# Editing a minibinder against a peroxiredoxin

The target was a thioredoxin-dependent peroxiredoxin from Pseudomonadota.

Target sequence: MTDFVKKSPENEEIIHLPDIEIKTVFGDCNLRSYIGHNLVLFFYPRDNTPGCTAQANMFTKLHNQFLDLDTQVVGVSRDSLRSHNNFTEKFGLSINLVSDESEDLCKYFDVIKKKNMYGKTVYGIERSTFFYDRNGIMLKSWRKVVAEDNASEMLQFSRSIKNSLKGDLQ

Starting binder sequence: MSERAAEELEYLSRLYQQLRFFVHLSIREIREAARRGDRRAFERAVRRFEKMLERFAELFARAIERLAQQ

Modelled complex:
């Protein structure tokens, strides 16, 4: 069996936006429903913590600029839908949030990582962001993301993308 | 108009854009289920659409209430 283990296809599997049902603050849908639009899909450890709050707030502050670039923004954590609803209301978030309590989405994207916390091994979400183009193809991934910088970096990246249908025949 | 009122109007604008997006997704899901003749998928898609509208109604109501307090 070791002779058949190429570099695992999980990176290749996430190159295409997966056909996965997701539970979100705006209702249930399939992740592939975002095909036709650019997508920022960001994974964060937990609602209501300072870094995660700063990240979600900045994405919300910049949200209209993303939308002007035909880019949707979706956050994912292992918190319950109730927690996400409270987080949304408390901070006035306009971005969509996915409740991944089962960790199925987190495991699919390989964002659960071992961390050293005060000499102990802990497993949790490594802050990561994935950018998909409007054909559902991953253009870039960022791992070990700095929360406070991520939204601005994603906006800059989205601006660099020339996938607008409006200008595709130029 | 106060800075906070302007921020609430921007937030309402973002909510509207999200609603438009999810209405489009919902109608597409319903249309596809109808095209396939899949009655269970059709009924599920309609129920999802209804729940989505209820959620946005809640979000809009709360945002409008905050705006009215400005």
């Amino acid at each position: 069996m070791t002779d058949f283990v190429k570099k695992s296809p999980e990176n290749e599997e996430i190159i295409h936006l997966p056909d996965i049902e997701i539970k979100t603050v705006f209702g249930d849908c399939n992740l592939r429903s975002y095909i036709g639009h650019n997508l920022v899909l960001f994974f964060y450890p937990r609602d209501n913590t300072p870094g995660c709050t700063a990240q979600a707030n900045m994405f919300t502050k910049l949200h209209n600029q993303f939308l002007d670039l035909d880019t949707q923004v979706v956050g994912v954590s292992r918190d319950s839908l109730r927690s996400h609803n409270n987080f949304t209301e408390k901070f006035g978030l306009s971005i969509n949030l996915v409740s991944d309590e089962s960790e199925d989405l987190c495991k699919y994207f390989d964002v659960i990582k071992k961390k050293n916390m005060y000499g102990k091994t802990v497993y949790g979400i490594e802050r990561s962001t994935f950018f998909y183009d409007r054909n559902g193809i991953m253009l870039k991934s960022w791992r070990k993301v700095v929360a406070e910088d991520n939204a601005s970096e994603m906006l800059q990246f989205s601006r660099s993308i020339k996938n607008s249908l409006k200008g595709d025949l130029q | 108009m106060s800075e906070r009122a302007a921020e609430e109007l921007e937030y309402l604008s973002r909510l509207y854009q999200q609603l438009r997006f999810f209405v489009h997704l919902s109608i597409r899901e319903i249309r596809e289920a109808a095209r396939r003749g899949d009655r269970r998928a059709f009924e599920r898609a309609v129920r999802r659409f209804e729940k989505m509208l209820e959620r946005f109604a809640e979000l809009f109501a709360r945002a409008i209430e905050r705006l009215a307090q400005q």

All structures and effects on binding were computed, and none was tested by experiment.

## 1. Binder positions 52 and 62

With p.Met52Ala and p.Arg62Lys, both in helix 2, the binder was predicted to bind more avidly, and this mutant became the parent sequence. Lys62 kept arginine's salt bridge to target Glu89 and also lay against that residue. Ala52, like methionine, only grazed target Phe26. Elsewhere, binder Phe22 reached target Cys29, and binder Glu29 hydrogen-bonded to target Ser33. Neither edit could be credited alone.

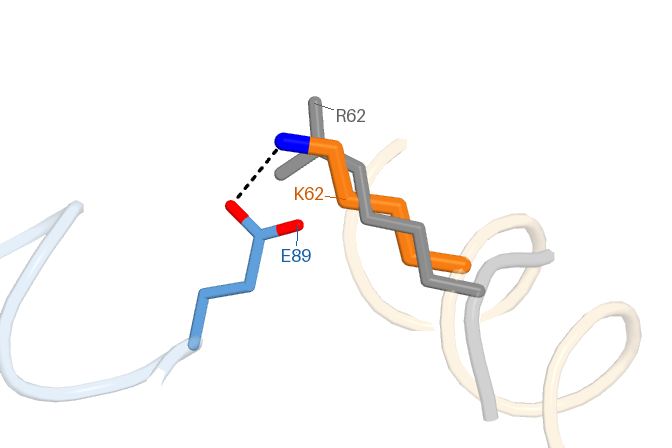
The p.Arg62Lys edit beside target Glu89, with the old side chain gray, the new one orange and target residues blue. Only one of the repeated predictions is pictured each time, with dashes for its possible hydrogen bonds; only those that persist from model to model count as bonds in the text.

## 2. Binder positions 28 and 29

The p.Arg28Ile and p.Glu29Ile mutant was dropped, with far weaker predicted binding. In helix 1, Arg28 had hydrogen-bonded to the backbone of target Ser33, and Glu29 had bonded to the same serine. Isoleucine side chains cannot form such bonds, and neither held a lasting contact. Losing both polar links together was a plausible cause.

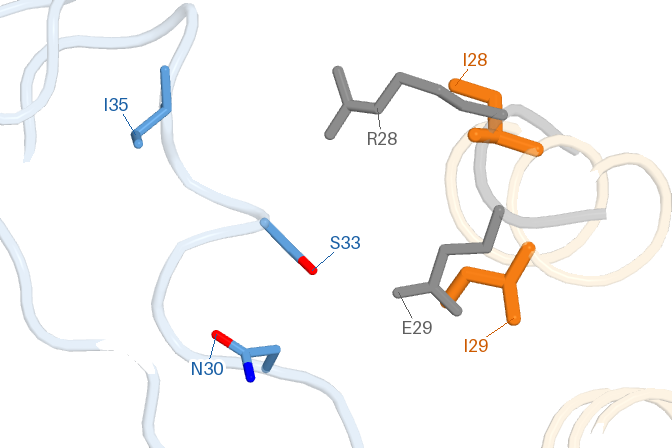
The p.Arg28Ile and p.Glu29Ile edits with target Asn30, Ser33 and Ile35.

## 3. Binder positions 30 and 48

The p.Ile30Met and p.Arg48Ser mutant probably bound less strongly, as modelled, and was discarded. Position 30 stayed clear of the target. Ser48 replaced arginine's salt bridge to target Glu21 with a hydrogen bond to the backbone of target Asp28, while binder Arg55 lost its bond to the backbone of target Val25. Which change mattered was unresolved.

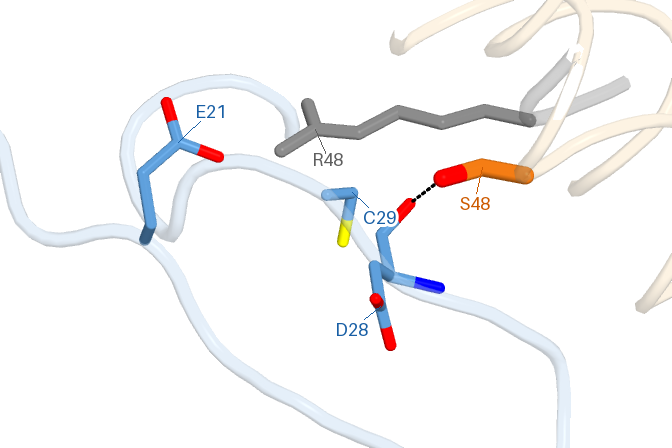
The p.Arg48Ser edit with target Glu21, Asp28 and Cys29.

## 4. Binder positions 11 and 21

The p.Tyr11Ile and p.Phe21Met mutant was expected to bind far less tightly than the parent sequence, which was retained. Tyr11 had covered the target loop of Gly92, Leu93 and Ser94, hydrogen-bonding to the Leu93 backbone; isoleucine reached only Gly92. Met21 kept phenylalanine's contacts with target Tyr34 and Gln72 but missed His37. Both sites seemed to benefit from a broad aromatic face.

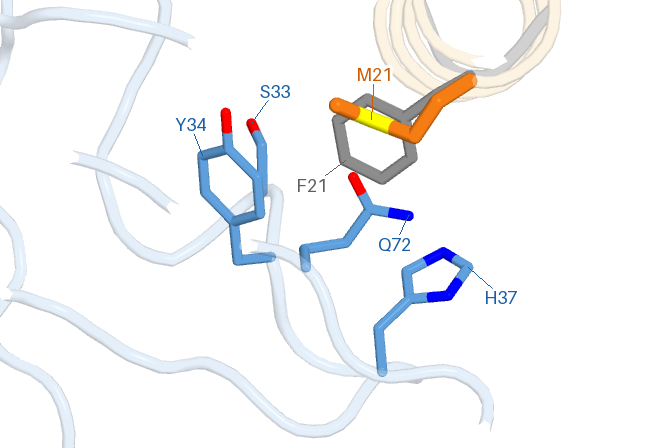
The p.Phe21Met edit with target Ser33, Tyr34, His37 and Gln72.

## 5. Binder positions 22, 29 and 62

Under p.Phe22Trp, p.Glu29Asp and p.Lys62Ala, interaction with the target was predicted to be disfavoured, and the edits were not kept. Trp22 added target Gly27 and Asp28 to phenylalanine's contacts with Phe26 and Cys29. However, the shorter Asp29 lost the bond to target Ser33, and Ala62 lost the salt bridge to target Glu89. Binder Tyr11 also lost its backbone bond. These polar losses may have outweighed the wider ring.

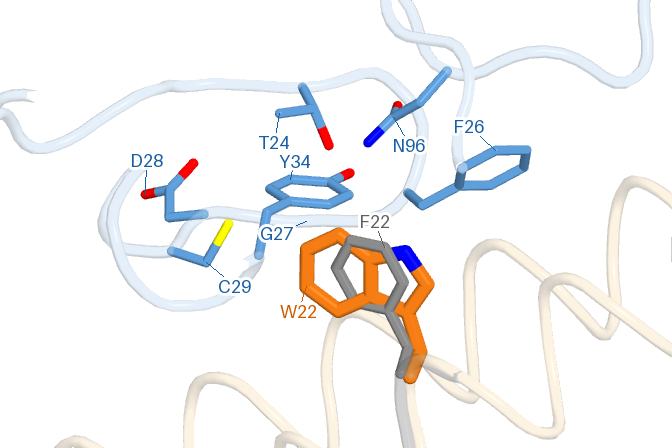
The p.Phe22Trp edit with target Phe26, Gly27, Asp28, Cys29 and their neighbours.

## 6. Binder positions 15 and 25

Relative to the parent sequence, p.Leu15Tyr with p.Leu25Ala was predicted to bind far worse and was set aside. Tyr15 pressed against target Phe26, which leucine had only brushed, but Phe56 and Leu59 of binder helix 2 lost contact with that ring. Ala25 scarcely reached target Ser33, where leucine had rested. The bulky tyrosine may have displaced existing packing, although the trimmed leucine could also have been responsible.

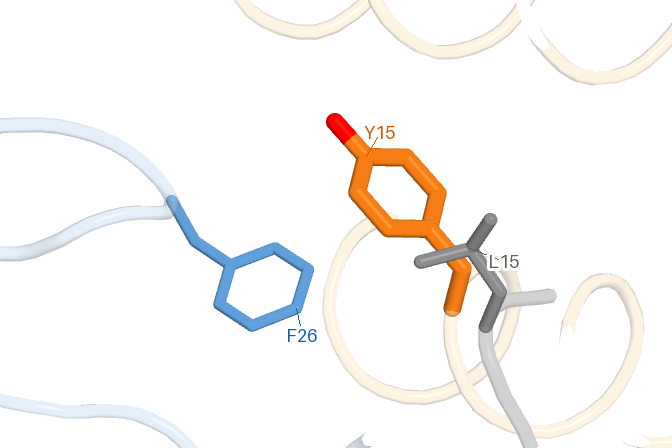
The p.Leu15Tyr edit beside target Phe26.

## 7. Binder positions 17 and 22

With p.Gln17Glu and p.Phe22Ile, the modelled binder held the target far less avidly, so the parent sequence stood. Glu17 still lay against target Leu67, but brought a negative charge near target Asp68, possibly an unfavourable pairing. Ile22 kept target Phe26 and lost Cys29, suggesting that a branched side chain covered this loop less well than a ring. Binder Glu29 also let go of target Ser33.

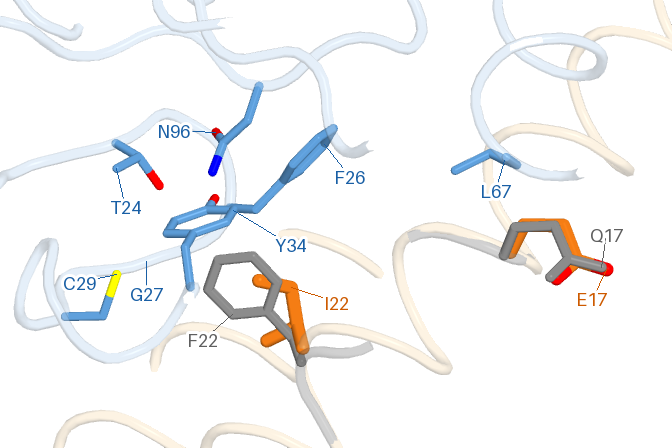
The p.Gln17Glu and p.Phe22Ile edits with target residues including Phe26, Cys29 and Leu67.

## 8. Binder positions 14 and 22

The p.Arg14Leu and p.Phe22Tyr mutant was a keeper: it had better predicted binding and became the parent sequence. Leu14 gave up arginine's hydrogen bonds to target Thr60 and Ser94 but still nestled against His63, Asn64 and Ser94, so nonpolar packing apparently sufficed there. Tyr22 stayed on target Phe26 and gained hydrogen bonds to Thr24, Asn96 and the Gly27 backbone. Its hydroxyl plausibly suited these polar surroundings, though the edits were not separated.

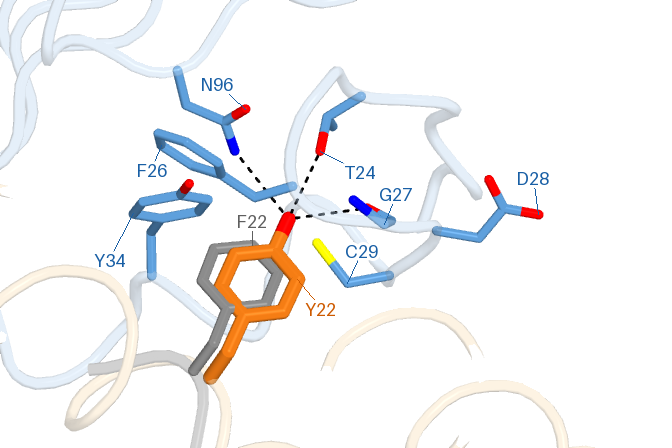
The p.Phe22Tyr edit with target residues including Thr24, Phe26, Gly27 and Asn96.

## 9. Binder positions 21, 25 and 55

The p.Phe21Gln, p.Leu25Val and p.Arg55Leu mutant probably bound far less strongly, according to the prediction, and was rejected. It could not be placed reliably on the target, so its contacts were unknown. The edits removed the ring against target Tyr34, His37 and Gln72, shortened the side chain against Cys29 and Ser33, and eliminated the hydrogen-bond donor to Val25 and Asn85. Weakening both helices at once may have been too much.

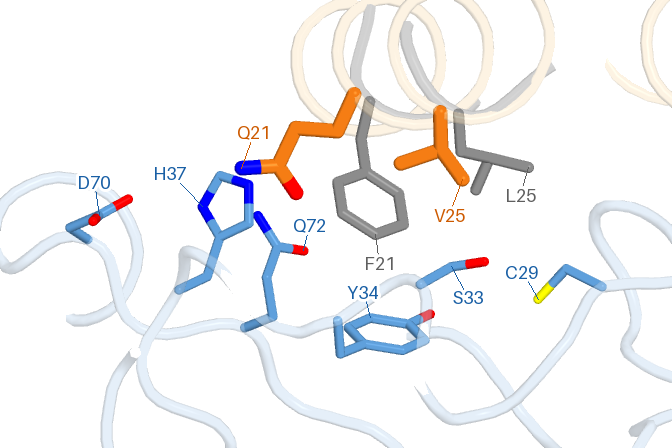
The p.Phe21Gln and p.Leu25Val edits, laid onto the parent sequence's pose, with target residues including Cys29, Ser33, Tyr34, His37 and Gln72.

## 10. Binder positions 11 and 21

The p.Tyr11Phe and p.Phe21Tyr mutant was expected to bind far less tightly than the parent sequence and was not carried forward. Phe11 still covered the target's Gly92–Ser94 loop but lacked the hydroxyl to bond with the Leu93 backbone. Tyr21 kept its neighbours and added a bond to the backbone of target Ser33, while binder Gln18 switched its bond from target Gln72 to Ser94. Either the missing hydroxyl at 11 mattered greatly, or the added one at 21 fitted poorly, or both.

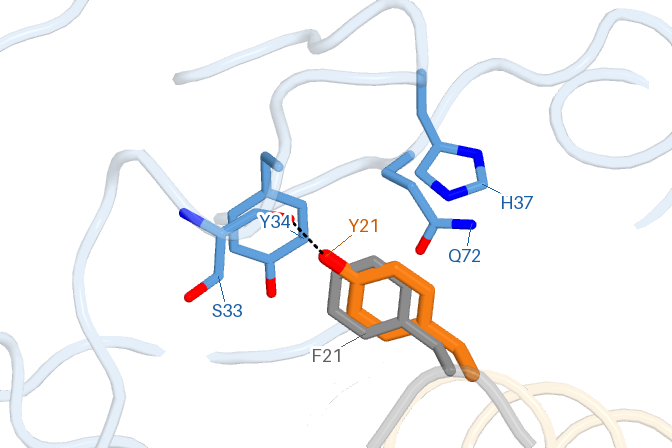
The p.Phe21Tyr edit with target Ser33, Tyr34, His37 and Gln72.

## 11. Binder positions 11, 25 and 48

Under p.Tyr11Trp, p.Leu25Met and p.Arg48His, the computed interaction was disfavoured, leaving the parent sequence in place. Trp11 hydrogen-bonded to the backbones of target Gly92 and Leu93, but its packing shifted from Leu93 and Ser94 toward Glu89. Met25 touched the same residues as leucine. His48 stayed against target Asp28 without the salt bridge to Glu21, although binder Lys51 gained one to Asp28. With gains and losses mixed, the contacts offered no clear explanation.

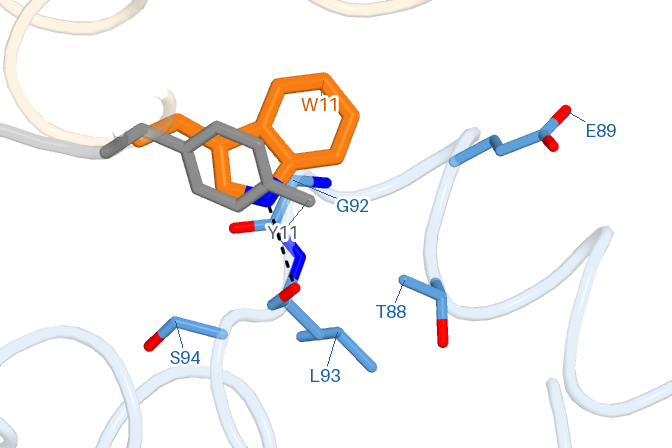
The p.Tyr11Trp edit with target Thr88, Glu89, Gly92, Leu93 and Ser94.

## 12. Binder positions 10 and 22

Relative to the parent sequence, p.Glu10Ser with p.Tyr22Trp was predicted to bind about the same and was not adopted. Ser10 lost glutamate's hydrogen bond to target Asn64. Trp22 lost tyrosine's hydrogen bonds but covered target Phe26, Gly27 and Cys29, so broader packing may have compensated. This suggested that the other edits, rather than tryptophan, had hurt mutant 5.

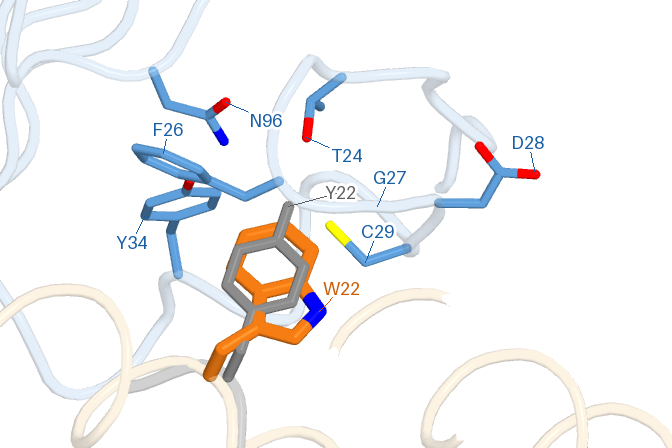
The p.Tyr22Trp edit with target residues including Thr24, Phe26, Gly27, Cys29 and Asn96.

## 13. Binder positions 17, 26 and 48

With p.Gln17Arg, p.Ser26His and p.Arg48Gly, the binder was predicted to bind more avidly, and this mutant became the parent sequence. Arg17 kept glutamine's contacts with target Asn64 and Leu67 and added a salt bridge to Asp68. Where serine had made no lasting contact, His26 bonded to the backbone of target Phe26 and lay against Gly27. Binder Tyr22 traded its bonds to target Thr24 and Gly27 for one to Tyr34. Gly48 abandoned the salt bridge to target Glu21, so that bridge alone was an uncertain explanation for mutants 3 and 11.

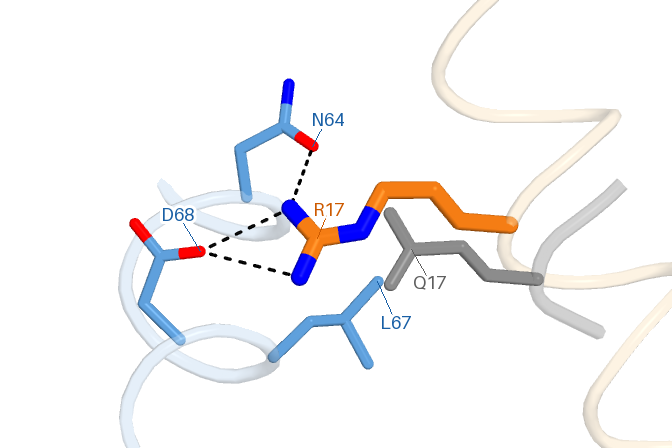
The p.Gln17Arg edit with target Asn64, Leu67 and Asp68.

## 14. Binder positions 29, 44 and 56

The p.Glu29Phe, p.Arg44Asn and p.Phe56Trp mutant was dropped, its predicted binding far worse. Phe29 touched target Cys29 and Asn30 but could not reproduce glutamate's hydrogen bonds to Ser33 and the Asn30 backbone. Asn44 lost all of arginine's contacts, including a salt bridge to target Glu21. Trp56 simply remained against target Phe26. The lost polar links were the likeliest cause.

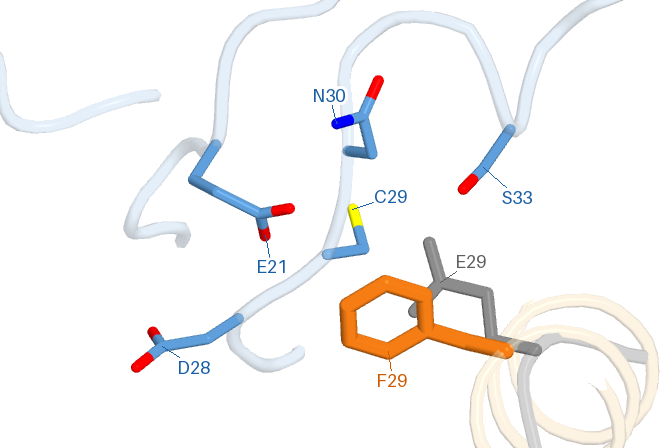
The p.Glu29Phe edit with target Glu21, Asp28, Cys29, Asn30 and Ser33.

## 15. Binder positions 18, 21 and 52

The p.Gln18Tyr, p.Phe21Gln and p.Ala52Trp mutant probably bound far less strongly, as computed, and was discarded. No dependable binding arrangement emerged. Gln18 had hydrogen-bonded to target Gln72 and Ser94, and Ala52 had sat just beside target Phe26 and Gly27, so large rings may have crowded these sites. As in mutant 9, glutamine also replaced the binder's ring against target Tyr34 and His37.

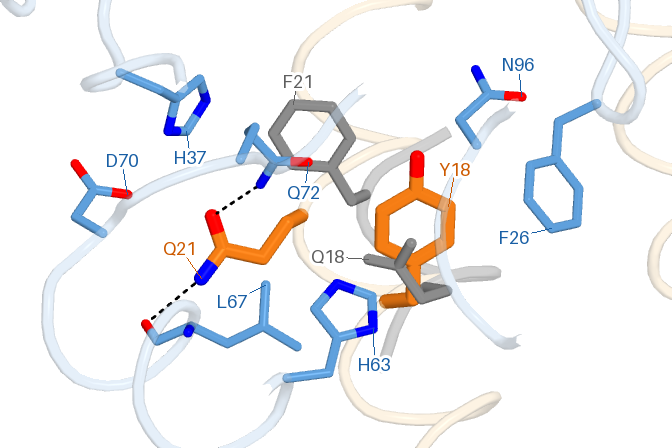
The p.Gln18Tyr and p.Phe21Gln edits with target residues including Phe26, His37, His63 and Gln72.

## 16. Binder positions 18 and 28

The p.Gln18Val and p.Arg28Ile mutant was expected to bind about as well as the parent sequence, which was kept. Val18 exchanged glutamine's hydrogen bonds and its contact with target His63 for nonpolar contact with target Phe26. Ile28 again lost the bond to the backbone of target Ser33. That loss was tolerable here, which pointed toward p.Glu29Ile as the more damaging edit in mutant 2, although the backgrounds differed.

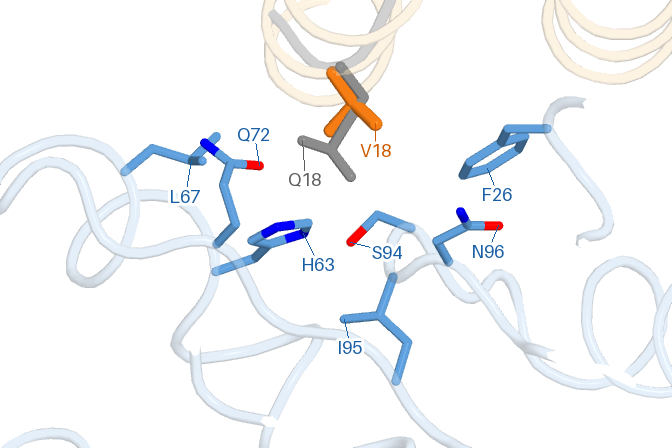
The p.Gln18Val edit with target residues including Phe26, His63, Gln72 and Ser94.

## 17. Binder positions 17, 18 and 29

Under p.Arg17Asn, p.Gln18Asp and p.Glu29Phe, interaction was predicted to be strongly disfavoured, and the mutant was rejected. Asn17 lost the salt bridge to target Asp68 and hardly reached Asn64 or Leu67. Asp18 lost glutamine's bonds and, unlike valine, put a charge against target Phe26, which was probably costly. Phe29 again lacked glutamate's hydrogen bonds, and binder Arg44 lost its bridge to target Glu21.

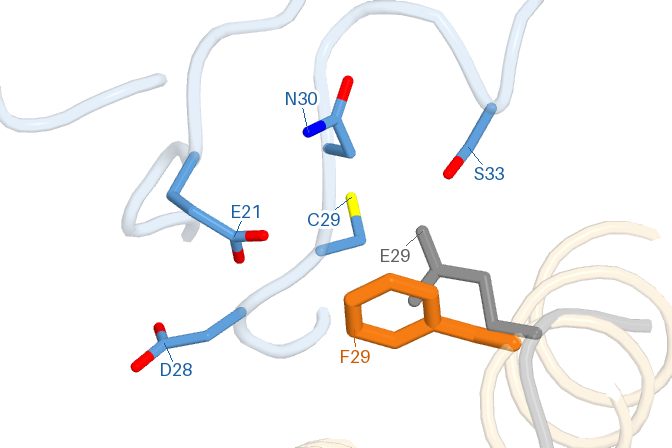
The p.Glu29Phe edit with target Glu21, Asp28, Cys29, Asn30 and Ser33.

## What this target wanted from a binder

The best design was mutant 13, predicted to bind far better than the starting binder. It carried p.Arg14Leu, p.Gln17Arg, p.Phe22Tyr, p.Ser26His, p.Arg48Gly, p.Met52Ala and p.Arg62Lys.

Final binder sequence: MSERAAEELEYLSLLYRQLRFYVHLHIREIREAARRGDRRAFERAVRGFEKALERFAELFAKAIERLAQQ

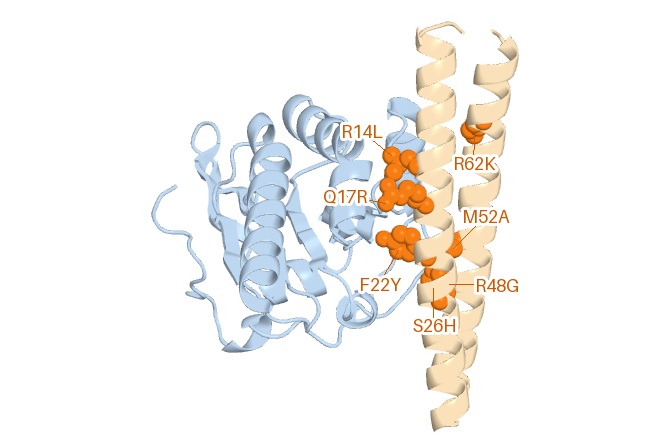
The whole final complex, with the target pale blue, the binder pale orange and side chains that differ from the start as orange spheres.

Because edits came in groups, each preference remained an inference. In binder helix 1, the predictions favoured tyrosine at 11 for the target's Gly92–Leu93 backbone, phenylalanine at 21 against target Tyr34, His37 and Gln72, and leucine at 25 against target Cys29 and Ser33. Target Phe26 was best surrounded by an aromatic residue at binder position 22, either tyrosine or tryptophan, together with Phe56 and Leu59 from helix 2.

Around this core, the predictions favoured glutamate at binder position 29 for target Asn30 and Ser33, and positive side chains facing the target's acids: Arg17 for Asp68, Arg44 for Glu21 and Lys62 for Glu89. Leucine at 14 and histidine at 26 accompanied gains, while positions 10 and 28 appeared tolerant and position 18 accepted glutamine or valine.

The predictions argued against replacing binder Tyr11, Phe21, Leu25 or Glu29, since every mutant that did so fared worse. They also discouraged acids at 17 or 18, isoleucine at 22, and large rings at 15, 18 or 52, where these might crowd target Phe26.